Scientist: The target is a DUF4325 domain-containing protein from Bacteroidota, with this sequence: MNYIKVSDTISGSFAVATEDGQKIFDLLERSLSDKLKVDLDFEGIHVMTTAFLNAAIGQLYSKFTTVEIKPYLHLIHVADDDKILFKIVTSRAKEYFAQREISDSKSDEALYGKD

The starting binder is this nanobody: AVQLQASGGGFVQPGGSLRLSCAASGFTISPYIVGWFRQAPGKEREFVSYISPSGGRTYYEDSVKGRFTISRDNSKNTVYLQMNSLRAEDTATYYCAAVLRDTGYGERSNYWGQGTQVTVSS

Structure prediction before any mutation:
């Protein structure tokens, strides 16, 4: 079981920068690759944006499936106003990376296009 | 051109007041969180205050609570910092930043203004 406190990792209370999101992603990617449960703790975060979360959380869907993430990644102390951002980020990430996979694999199948 | 412009700084006596403005041009400020930061010579930049896009949520650093008020007028594309009961320790360059709470991949998420100097001296 791993534990990551966001405010300590980014040395601040404003989780807004892509670069800070990448720091979180690097730690999460290691835990998920090893199939280790991880608590991601948002205590002390005052402002959070989808730019940060796209890098930290959304990027995970480029490497892992939902079943590889959900049993292992636990989010704690998320402010009520911020919970919607996770839904937005994960929904967009799933669509974005699924479309990229479908577009790549369906390029040959799409030769017959609709008129 | 896209700009975020901070203004309203100046020299003021202790106990005095100033109103800083952070005006956006070339983009609409209304969906942005806006924060004020300050930096005194030889010190790290410190957070002062922020305001949500709607104006319904604000936050203040303890050292300024009760003296500073952040507000916004989205129809004027501007955010304000009303600074009352100013003290010598409030002397700093003040910066504003607009941070978009929600962005898609590849979209620009933030803008920073140029600083405006506030000097509180007898």
């Amino acid at each position: 079981m791993n534990y990551i406190k966001v405010s300590d990792t980014i040395s601040g209370s404003f989780a807004v920068a892509t670069e800070d999101g990448q720091k979180i992603f690097d730690l999460l990617e290691r835990s998920l690759s090893d199939k280790l449960k991880v608590d991601l703790d948002f205590e002390g975060i005052h402002v959070m944006t989808t730019a940060f979360l796209n890098a930290a959380i959304g990027q995970l869907y480029s490497k892992f499936t939902t079943v590889e993430i959900k049993p292992y990644l636990h989010l704690i102390h998320v402010a009520d106003d911020d919970k919607i951002l996770f839904k937005i980020v994960t929904s967009r990430a799933k669509e974005y990376f699924a479309q990229r996979e479908i577009s790549d694999s369906k390029s040959d199948e799409a030769l017959y296009g609709k008129d | 051109a896209v700009q975020l412009q901070a203004s309203g700084g100046g020299f003021v006596q202790p106990g005095g007041s100033l109103r800083l403005s952070c005006a956006a041009s070339g983009f609409t400020i209304s969906p942005y969180i806006v924060g004020w930061f300050r930096q005194a010579p030889g010190k790290e930049r410190e957070f002062v205050s922020y305001i949500s896009p709607s104006g319904g949520r604000t936050y203040y650093e303890d050292s300024v609570k009760g003296r500073f008020t952040i507000s916004r007028d989205n129809s004027k594309n501007t955010v304000y910092l009303q600074m009352n009961s100013l003290r010598a320790e409030d002397t700093a360059t003040y910066y504003c930043a607009a941070v978009l709470r929600d962005t898609g991949y590849g979209e620009r998420s933030n803008y920073w203004g140029q600083g405006t100097q506030v000097t509180v001296s007898s």

Colleague: All structures and binding effects here are computed, not measured.

Scientist: Numbering sequentially along each chain, the first mutant is D102F, in the binder's CDR3. The aspartate rests against target T50, hydrogen-bonds to it and forms a salt bridge with target R92. What happens?

Colleague: The modelled interface improves, and D102F becomes the running best. The phenylalanine lies against target I84, L85 and I88. Covering this hydrophobic helical patch is probably worth more than the polar contacts given up.

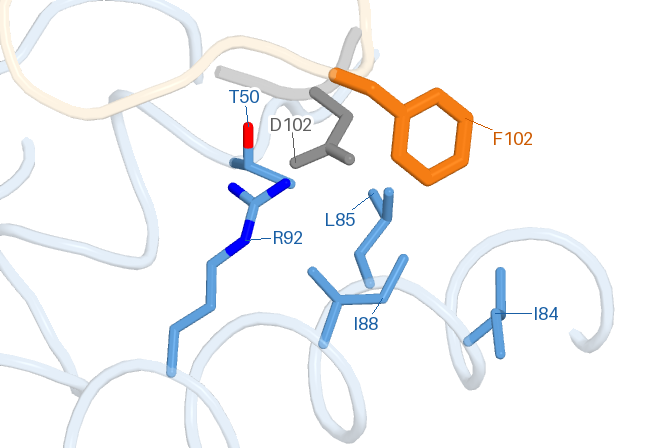
D102F, with the old side chain in gray, the new one in orange and target T50, I84, L85, I88 and R92 in blue. These views use one predicted model apiece and draw its polar contacts as dashes; the text goes by what most predictions agree on, which may be fewer bonds.

Scientist: What about Y105G, also in CDR3, where the tyrosine sits against target N54?

Colleague: That is a large predicted loss, and no reliable binding pose emerges. Glycine removes the ring and loosens the backbone, and either could unsettle the loop.

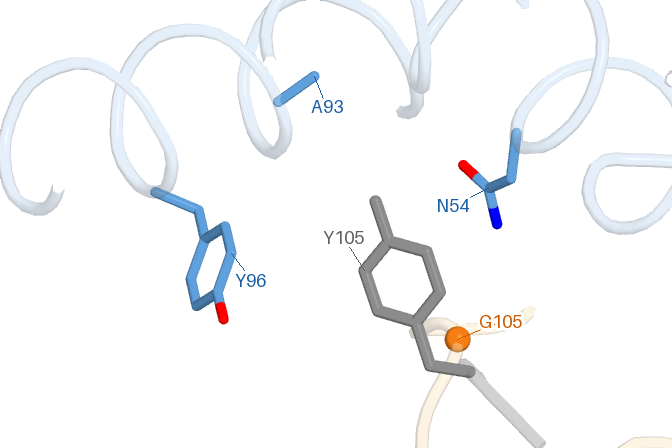
Y105G beside target N54, A93 and Y96.

Scientist: S109 in CDR3 only grazes target V16, T49 and A51. How does S109T fare?

Colleague: It comes out far behind in the prediction, with its placement uncertain. Threonine's extra methyl group may crowd the site or shift the loop, but such faint contacts don't establish a cause.

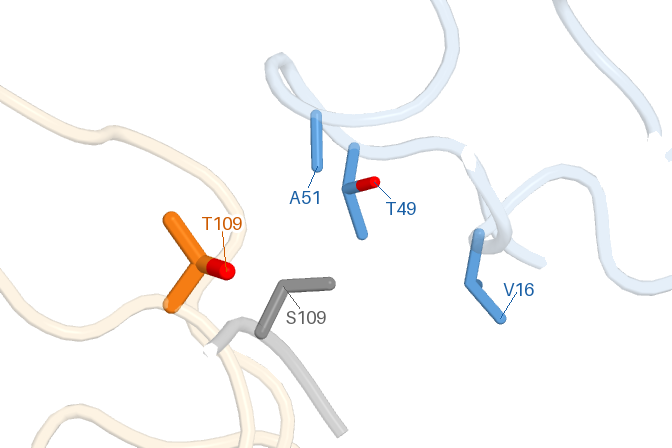
S109T near target V16, T49 and A51.

Scientist: T103 in CDR3 hydrogen-bonds through its backbone to target T50 and R92. What does T103N do?

Colleague: It is expected to be a much weaker binder, and there is no dependable pose to inspect. Since those bonds come from the backbone, the side chain may matter indirectly, by shaping the loop.

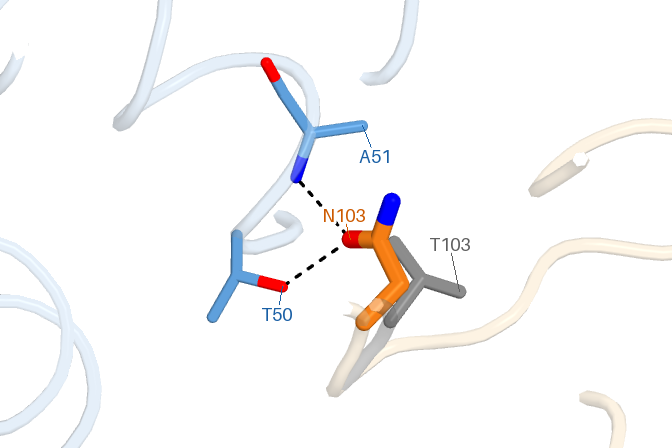
T103N with target T50 and A51.

Scientist: And T103A, a smaller side chain on that same bonded backbone?

Colleague: The modelled interface deteriorates, though less severely. The backbone bond to target T50 stays, but the one to R92 goes. Binder V99 gains contact with target T49, while binder I33 loses target V47 and binder Y50 loses target H46. Threonine's branched side chain may help orient the backbone toward R92.

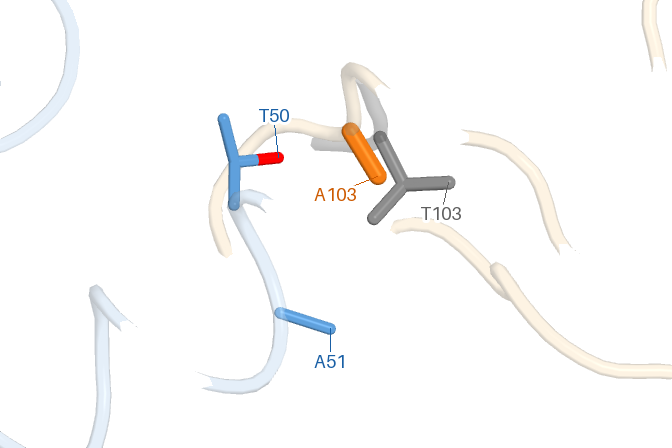
T103A with target T50 and A51.

Scientist: T103D puts a negative charge where the backbone meets target R92. How does it compare?

Colleague: It brings a large predicted loss and leaves the pose unresolved. A nearby arginine doesn't guarantee a salt bridge. Asparagine, alanine and aspartate all lack threonine's hydroxyl and beta branch, which this loop may need. D102F alone remains the running best.

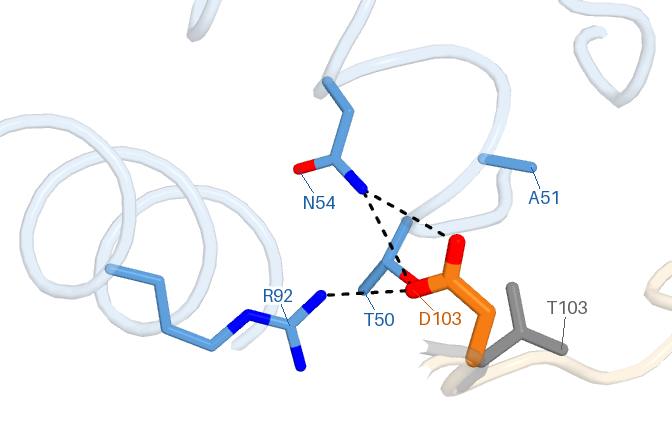
D in place of binder T103, among target T50, A51, N54 and R92.

Scientist: In CDR2, binder Y50 nestles against target F14, H46 and V47. What comes of Y50F?

Colleague: The mutant falls far behind in the prediction and can't be placed with confidence. Only the hydroxyl is removed, so it seems to matter, though the contacts with the target don't show why.

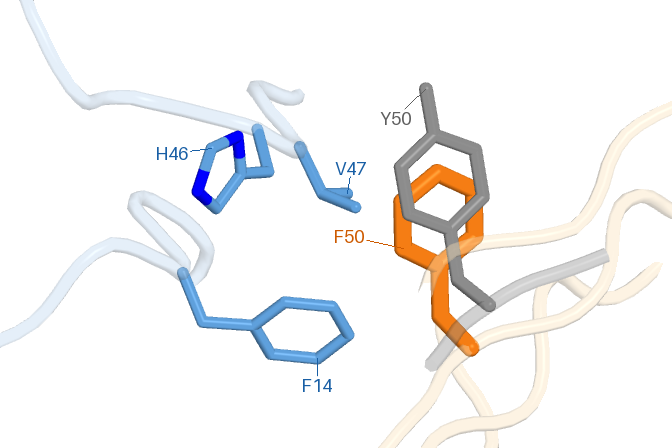
Y50F with target F14, H46 and V47.

Scientist: N110 in CDR3 just brushes target V16. What about N110L?

Colleague: This is expected to be a stronger binder, so the running best is now D102F+N110L. The leucine settles against target V16, where a nonpolar side chain is probably a better partner than asparagine's polar amide.

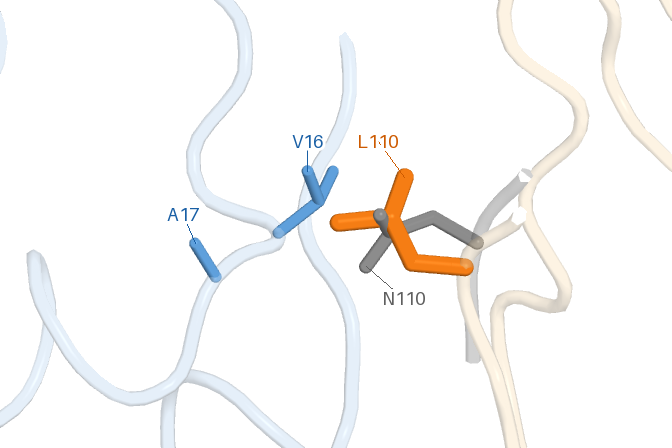
N110L beside target V16 and A17.

Scientist: R101 in CDR3 pairs its backbone with that of target T50, hydrogen-bonds to the backbone of target D81, forms a salt bridge with target D82 and leans on target L85. How does R101S do?

Colleague: The predicted loss is large, and no trustworthy pose remains. Serine is uncharged and presumably too short to reach target D81 and D82.

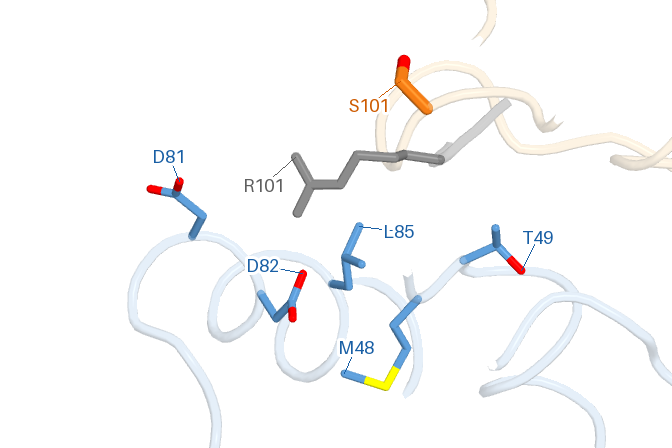
R101S laid onto the earlier design's pose, with target M48, T49, D81, D82 and L85.

Scientist: Back at binder Y50, against target F14, H46 and V47, what does Y50G give?

Colleague: The modelled interface deteriorates sharply. Glycine hardly reaches target F14. Binder I33 and Y59 now touch F14, and binder E44 forms a salt bridge with target K23. However, binder R57 loses its salt bridge with target D81, and binder Y105 leaves target N54. Taken with Y50F, this suggests that both ring and hydroxyl help seat the binder.

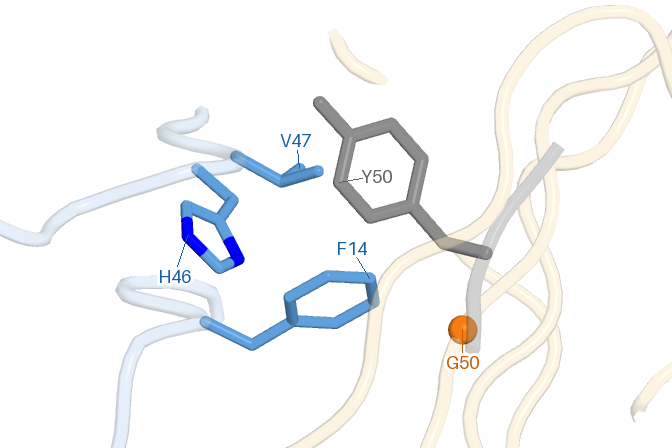
Y50G with target F14, H46 and V47.

Scientist: L100 in CDR3 makes only glancing contact with target T49. What happens with L100T?

Colleague: It is expected to bind much more weakly, and its pose is uncertain. So slight a contact doesn't explain that. Leucine may instead support the fold of CDR3 from within the binder.

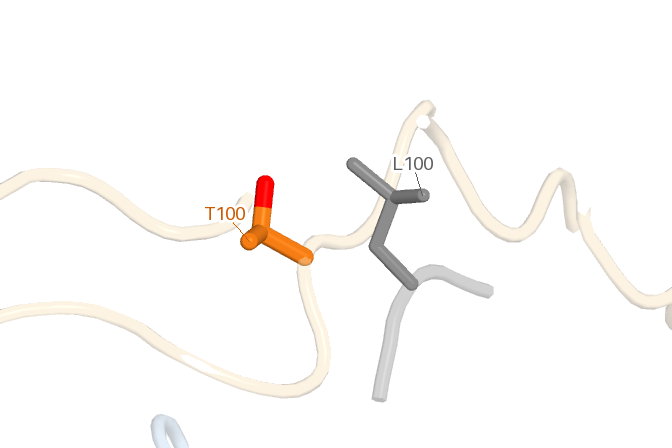
L100T, with no target residue close enough to be drawn.

Scientist: R101Q puts a fairly long, neutral side chain where arginine reaches target D81, D82 and L85. What is the result?

Colleague: It comes out far behind in the prediction. Glutamine still bonds to target T50 through its backbone and touches target L85, and it adds a hydrogen bond to the backbone of target M48. The links to D81 and D82 vanish, as does binder I33's contact with target V47. Arginine's charge and reach appear to count for more than the new bond.

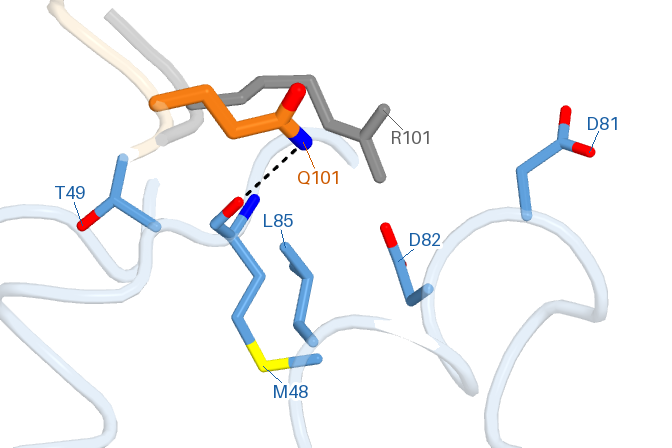
R101Q with target M48, T49, D81, D82 and L85.

Scientist: Y59 in CDR2 lies against target H46 and hydrogen-bonds to it. How about Y59L?

Colleague: That is a predicted gain, making D102F+N110L+Y59L the running best. Leucine keeps the contact with H46 without the hydrogen bond. The contacts don't explain the gain, though a less bulky residue may let its neighbours settle better.

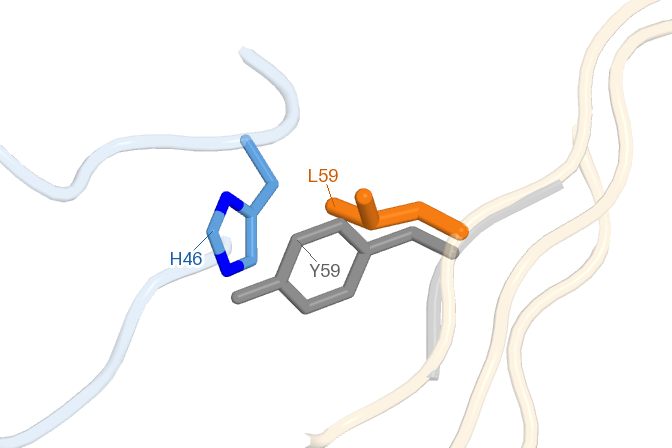
Y59L beside target H46.

Scientist: In this running best, binder Y105 touches target N54 and Y96. What does Y105G do here?

Colleague: Again the predicted loss is large. This time there is a pose, in which glycine has no lasting contact with the target. Binder T103 adds a hydrogen bond to target T50, apparently too little to make up for the ring.

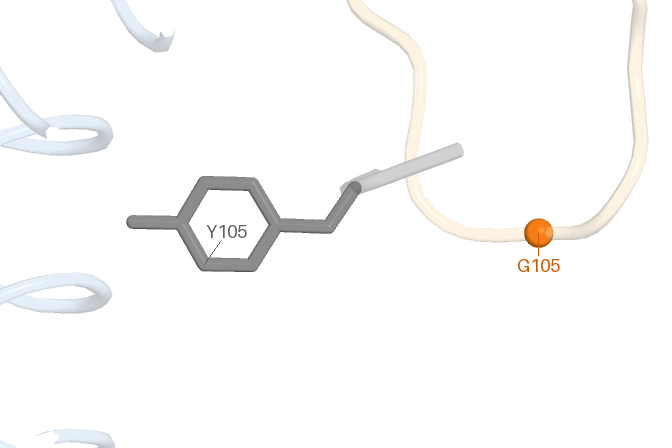
Y105G, with the old binder laid onto the new pose and no target residue close enough to be drawn.

Scientist: Binder R101 still bonds to target T50, D81 and D82. What about R101A?

Colleague: A much weaker binder is expected, with no convincing placement on the target. Like serine and glutamine, alanine can't form the salt bridge with D82, which supports the idea of arginine as an anchor.

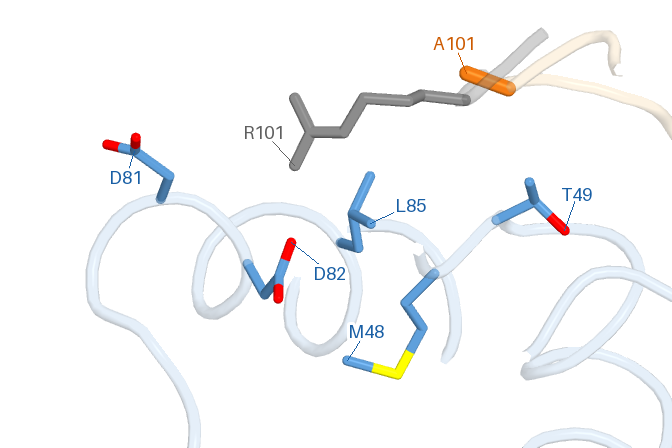
R101A with target M48, T49, D81, D82 and L85.

Scientist: Binder L59 rests on target H46. How does L59M compare?

Colleague: The two are about level in the prediction, so leucine stays. Methionine also touches H46, and these similarly sized nonpolar residues seem interchangeable here.

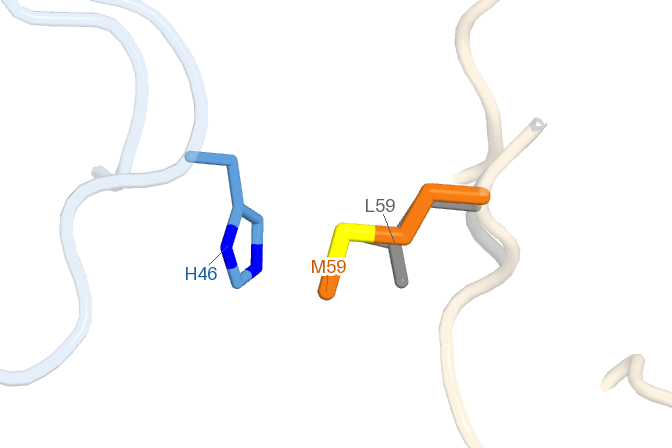
L59M beside target H46.

Scientist: And L59P, at that same contact with target H46?

Colleague: The prediction is essentially unchanged, and the running best keeps leucine. Proline makes no persistent contact with the target. The gain from Y59L may therefore owe more to removing tyrosine than to anything leucine touches.

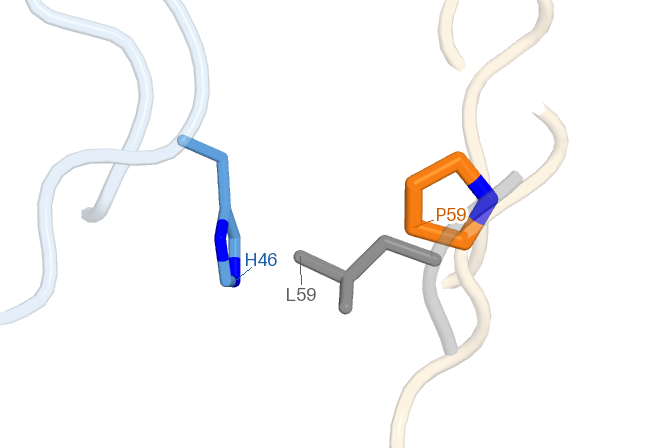
L59P near target H46.

Scientist: Which design ranks highest overall?

Colleague: The one with the substitutions Y59L+D102F+N110L. It comes out far ahead of the start in the prediction, with a confidently modelled interface. Its sequence is: AVQLQASGGGFVQPGGSLRLSCAASGFTISPYIVGWFRQAPGKEREFVSYISPSGGRTLYEDSVKGRFTISRDNSKNTVYLQMNSLRAEDTATYYCAAVLRFTGYGERSLYWGQGTQVTVSS

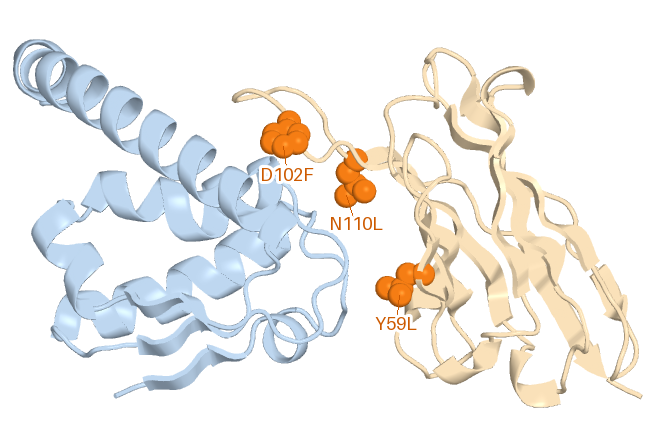
The whole final complex, with the target in pale blue, the binder in pale orange and the side chains that differ from the start as orange spheres.

Scientist: So what does this target want from a binder?

Colleague: The predictions favor hydrophobic cover around a polar anchor in CDR3. That anchor is the long, positive R101, reaching target D81 and D82, while its backbone and that of binder T103 bond to target T50. Around it, they favor phenylalanine at binder position 102 for target I84, L85 and I88, tyrosine at 105 for target N54 and Y96, and leucine at 110 for target V16.

In CDR2 they favor tyrosine at 50, against target F14, H46 and V47. Binder F37, F47 and V99 also surround F14, and binder R57 pairs with target D81, though no mutant tests those positions. Binder position 59 accepts leucine, methionine or proline about equally.

The predictions argue against making binder R101 short or neutral, stripping the ring from Y105, or replacing Y50 or T103, even with similar residues. They also favor keeping binder L100 and S109, where threonine is costly although both residues scarcely meet the target.